The binder covered a patch of strands and loops on its target, an HSP20 family protein from Bacillaceae. It was an antibody Fv, made of a heavy and a light variable domain. All structures, gains and losses described here were computational estimates rather than measurements.

Target sequence: MYYDSDHQFGSQRTSTVKHRNHQQKAVRTPRIDFVETENQYYIRLSIPGVKKENLEININQEGNLEIKGKVITILPENTKNIIFQEIYQGPFHRLIKIPNSIDKQSVQFSYNSGILEVSINKG

Starting design: VH: QVQLVQSGAEVKKPGASVKVSCKGSGYTFTYYYMHWVRQAPGQRLEWIGEIRVADGETKYNQKFKGRVTLTVDISASTAYMELSSLRSEDTAVYYCARAVEEFTGGLIPDIWGQGTLVTVSS VL: DVVMTQSPLSLPVTPGEPASISCRSSQSLLTSNGINLLNWYLQKPGQSPQLLIYGASYRDSGVPDRFSGSGSGTDFTLKISRVEAEDVGVYYCMQLYQTPPTFGQGTKVEIK

Binder residues carry the prefix H: (heavy) or L: (light), target residues carry none, and numbering runs sequentially along each chain. The target's strands supplied F34, N64, E66 and the stretch from H93 to K97, while its loops supplied E62, I98, P99 and N100, so that nonpolar and charged side chains lay close together.

## Trial 1: H:100

The first substitution was V to I at position H:100, in CDR-H3, where valine rested against L95 and K97. It was predicted to strengthen binding and was carried forward. Isoleucine kept both contacts in a shifted pose. Its extra carbon probably fitted more closely against the leucine and the hydrocarbon stem of the lysine.

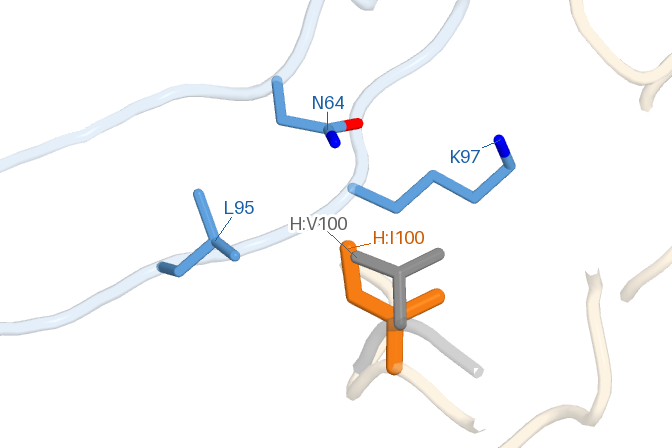
V to I at position H:100, with the old side chain in gray, the new one in orange, and target residues N64, L95 and K97 in blue. Throughout, dashed lines are the polar contacts of just the one model drawn; the text goes by what most predictions agree on, which may be fewer bonds.

## Trial 2: H:32 and H:103

This trial combined Y to R at position H:32 with F to Y at position H:103. In CDR-H1, H:Y32 had hydrogen-bonded to E62 and touched L95. In CDR-H3, H:F103 had nestled against F34, I98 and P99, its backbone hydrogen-bonded to that of K97. According to the prediction, the pair made the binder much worse at holding the target, and it was dropped. No reliable pose emerged, and this trial alone could not apportion the loss.

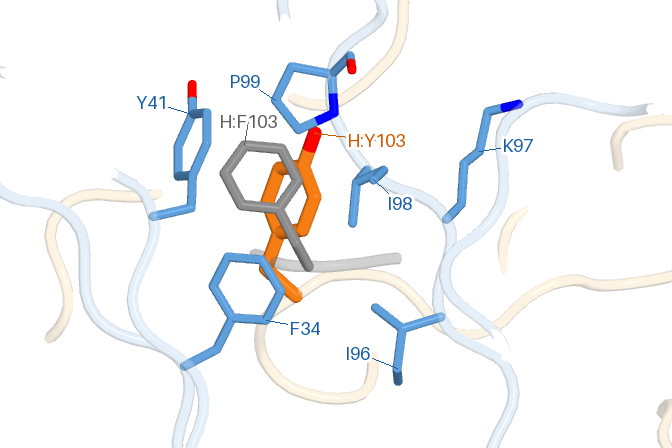
F to Y at position H:103, overlaid on the earlier pose near F34, K97, I98 and P99.

## Trial 3: H:103

Next, F to Y at position H:103 was tested alone, adding a hydroxyl to the ring that met F34, I98 and P99. With tyrosine in place, the modelled binder fell far below the best design so far, and phenylalanine stayed. The new contacts were uncertain, but a hydroxyl may have crowded this nonpolar site or been buried without a partner.

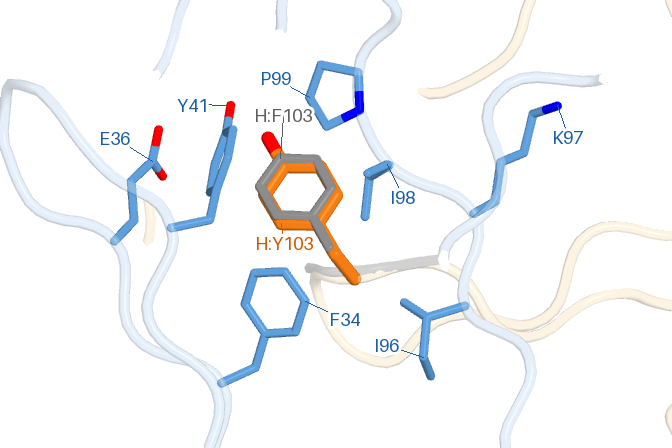
F to Y at position H:103, near F34, E36, I98 and P99.

## Trial 4: H:31

Substituting Y to T at position H:31 removed a ring that lay against H93. This CDR-H1 change in the binder greatly weakened predicted binding and was discarded. The variant could not be placed with confidence. Threonine was probably too short to replace the broad face that tyrosine offered the histidine.

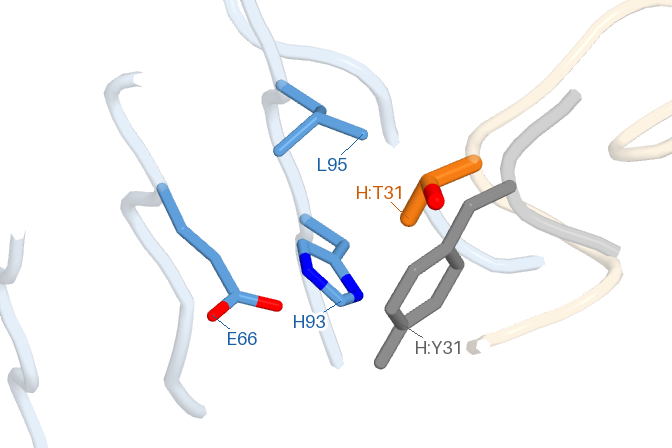
Y to T at position H:31, near E66, H93 and L95.

## Trial 5: H:101

The substitution was E to V at position H:101, in CDR-H3. Glutamate had formed a salt bridge with R94, and its backbone had paired with that of K97. Calculations indicated that valine strongly disfavored complex formation, so glutamate remained. No dependable pose resulted. Valine could in principle keep a backbone hydrogen bond, which made the missing charge the likelier cause.

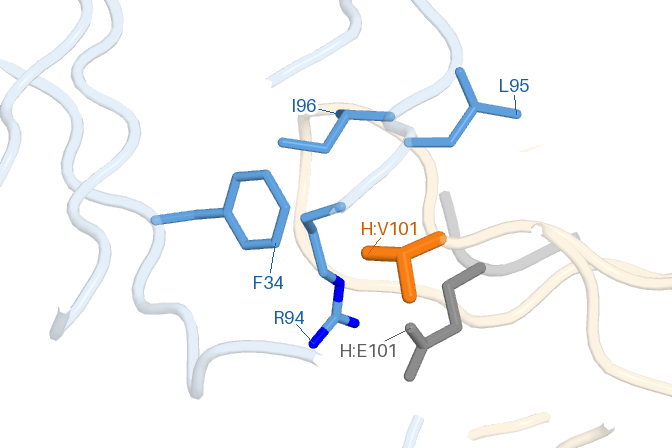
E to V at position H:101, near F34, R94, L95 and I96.

## Trial 6: H:101 and H:102

Here E to V at position H:101 was joined by E to D at position H:102. The first glutamate had paired with R94, and the second had leaned on K97. Together the substitutions were predicted to weaken binding severely, and neither was kept. The binding geometry was unresolved. Because valine alone had caused a large loss, the result said little about aspartate.

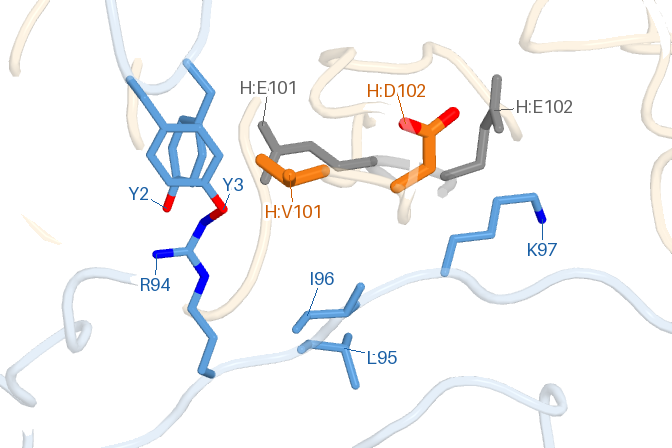
E to V at position H:101 and E to D at position H:102, near R94, L95, I96 and K97.

## Trial 7: L:58

In CDR-L2, Y to N at position L:58 replaced a ring that sat against P99. The prediction made this binder far worse at holding the target, and tyrosine was retained. Asparagine's contacts could not be established. Aromatic faces pack well on proline rings, and a small polar amide was probably a poor replacement.

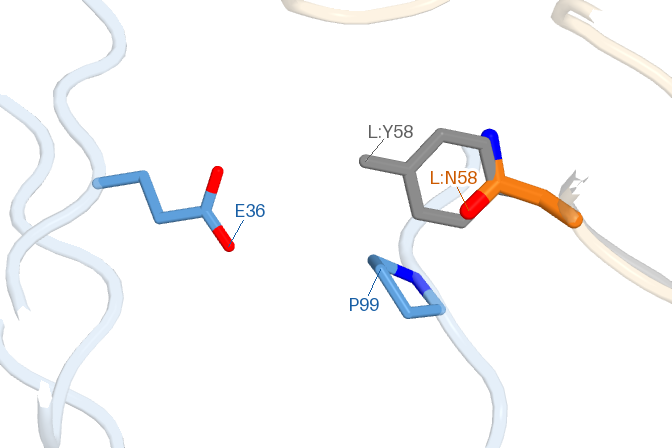
Y to N at position L:58, overlaid on the earlier pose near E36 and P99.

## Trial 8: H:100 and H:102

This trial paired I to E at position H:100 with E to Q at position H:102. Both old residues had touched K97, and isoleucine had also met L95. With the pair in place, the binder greatly underperformed the best design so far in the calculations and was set aside. Its pose was unreliable. A charge beside L95 may have been costly, as may the loss of one beside K97, but the effects were not separated.

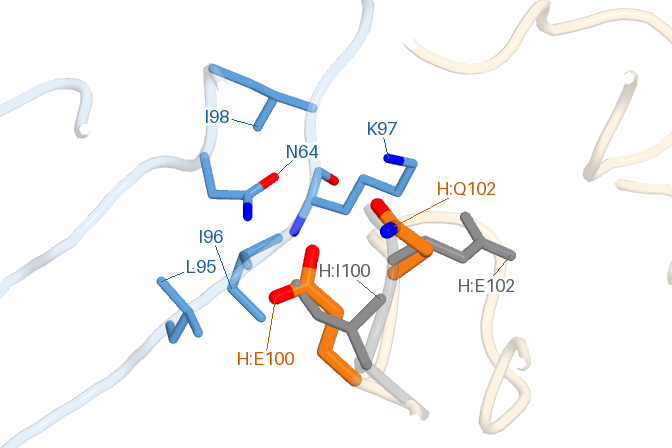
I to E at position H:100 and E to Q at position H:102, overlaid on the earlier pose near N64, L95 and K97.

## Trial 9: H:31 and H:98

Y to T at position H:31 returned alongside R to N at position H:98. Tyrosine had contacted H93, while arginine had made a salt bridge with E62. These CDR-H1 and CDR-H3 changes in the binder sharply weakened computed binding and were dropped. No trustworthy structure emerged, and since threonine alone had been very damaging, asparagine's share was unknown.

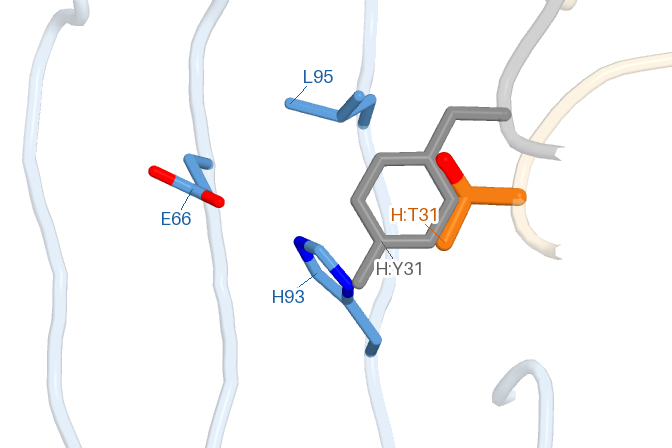
Y to T at position H:31, with E66, H93 and L95.

## Trial 10: H:98

R to S at position H:98 changed only the salt-bridge partner of E62. Calculations indicated that serine heavily disfavored complex formation, and arginine stayed. Although the variant's placement was uncertain, serine had neither arginine's charge nor its reach, which suggested that the salt bridge mattered.

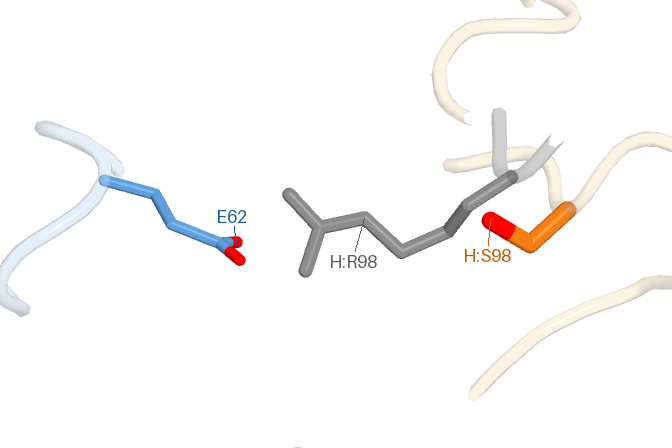
R to S at position H:98, with E62.

## Trial 11: H:108

I to T at position H:108 altered a CDR-H3 residue that lay against K97. The substitution strengthened predicted binding and was carried forward. Threonine made no persistent target contact, the pose shifted, and H:D110 came near the similarly charged E62. A lost contact and a potential repulsion did not explain the gain.

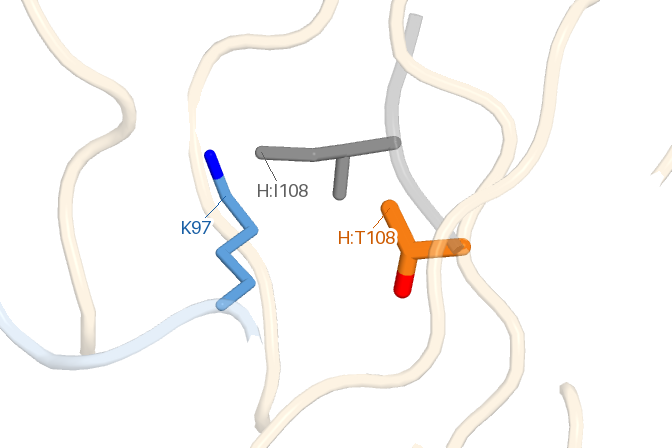
I to T at position H:108, with K97.

## Trial 12: H:102 and L:97

E to D at position H:102 was combined with Y to L at position L:97. The glutamate had touched K97, whereas the CDR-L3 tyrosine had no lasting target contact. According to the prediction, the pair made the binder better at holding the target, and both were kept.

Aspartate still met K97, leucine made no regular contact, and in the altered pose L:Y58 lost its contact with P99. These changes offered no clear explanation, and neither substitution could be credited alone. Aspartate was evidently acceptable here, consistent with valine having driven the loss in trial 6.

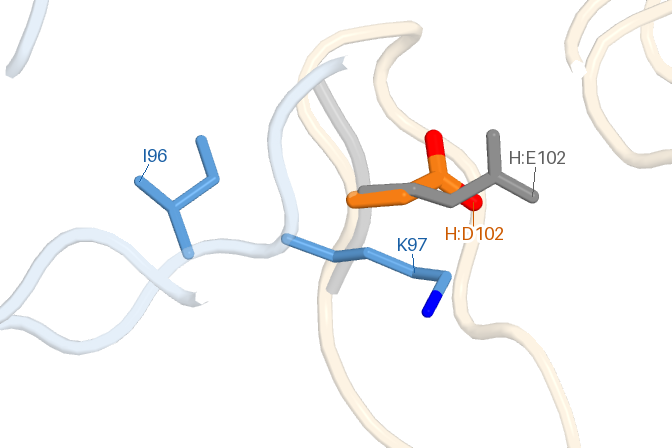
E to D at position H:102, near I96 and K97.

## Trial 13: H:105

G to P at position H:105 replaced a CDR-H3 glycine that only grazed F9. With proline in place, the modelled binder trailed far behind the best design so far, and glycine remained. No convincing pose was found. Glycine permits backbone angles that proline forbids, so the loss probably reflected the shape of the loop more than its slight contact.

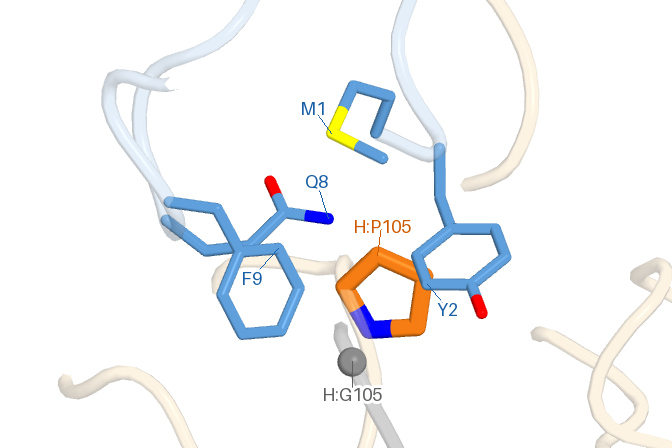
G to P at position H:105, overlaid on the earlier pose near M1, Y2, Q8 and F9.

## Trial 14: H:100

I to F at position H:100 enlarged a side chain that by now touched N64, L95 and K97. This CDR-H3 substitution in the binder was expected to weaken binding greatly and was discarded. Its contacts were undetermined. Taken with trial 1, the result suggested room for a little more than valine, but not for a rigid aromatic ring.

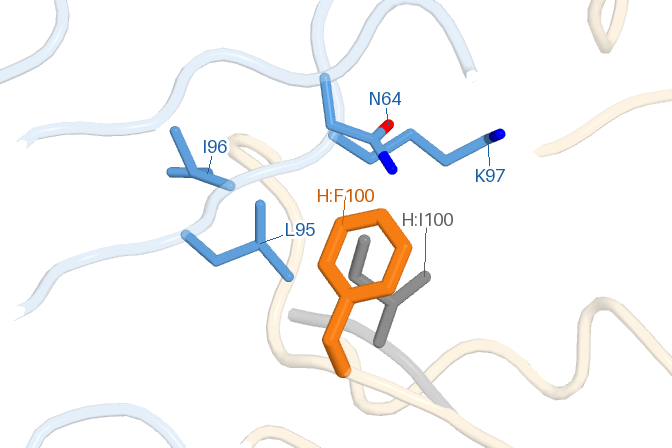
I to F at position H:100, overlaid on the earlier pose near N64, L95, I96 and K97.

## Trial 15: L:35

I to N at position L:35 changed a CDR-L1 residue with no stable target contact. Calculations indicated that asparagine favored complex formation, and it was kept. The pose moved, but asparagine did not consistently touch the target either. The contacts left the gain unexplained, and the effect may have been indirect.

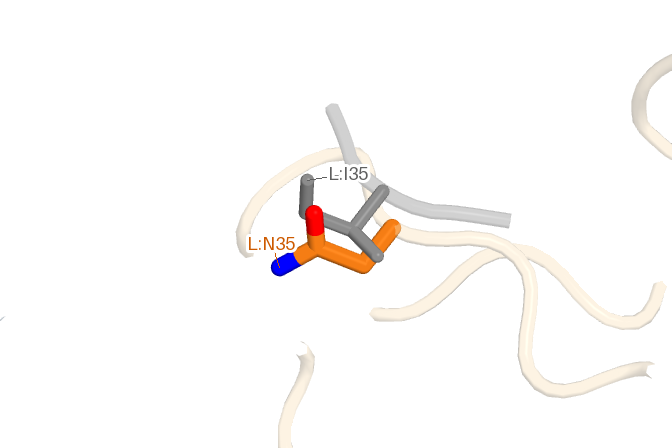
I to N at position L:35, with no target residue close enough to be drawn.

## The resulting design

The best design overall came from trial 15 and was predicted to be far better than the start, with a confidently modelled interface in which L:Y58 again met P99. Its new residues were H:I100, H:D102, H:T108, L:N35 and L:L97.

Final design: VH: QVQLVQSGAEVKKPGASVKVSCKGSGYTFTYYYMHWVRQAPGQRLEWIGEIRVADGETKYNQKFKGRVTLTVDISASTAYMELSSLRSEDTAVYYCARAIEDFTGGLTPDIWGQGTLVTVSS VL: DVVMTQSPLSLPVTPGEPASISCRSSQSLLTSNGNNLLNWYLQKPGQSPQLLIYGASYRDSGVPDRFSGSGSGTDFTLKISRVEAEDVGVYYCMQLLQTPPTFGQGTKVEIK

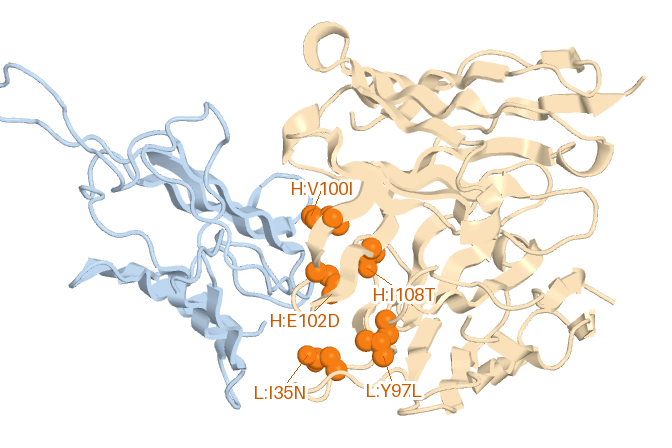
The whole final complex, with the target in pale blue, the binder in pale orange, and side chains that differ from the start as orange spheres.

The predictions favored a CDR-H3 whose backbone paired with K97 through H:101 and H:103. Around that pairing they favored a medium-sized aliphatic side chain at H:100 against L95, phenylalanine at H:103 against F34, I98 and P99, and complementary charges, with H:R98 facing E62 and H:E101 facing R94. Tyrosines suited H:31 beside H93 and L:58 beside P99, and either acidic residue was accommodated at H:102. H:Y32, L:Y54, L:R59 and L:D60 completed the interface, the last forming a salt bridge with K97, although none was varied alone. Polar residues were preferred to isoleucine at H:108 and L:35, for unclear reasons.

The predictions argued against a hydroxyl on the H:103 ring, aromatic bulk at H:100, small polar replacements for the tyrosines at H:31 and L:58, loss of charge at H:98 or H:101, and proline at H:105.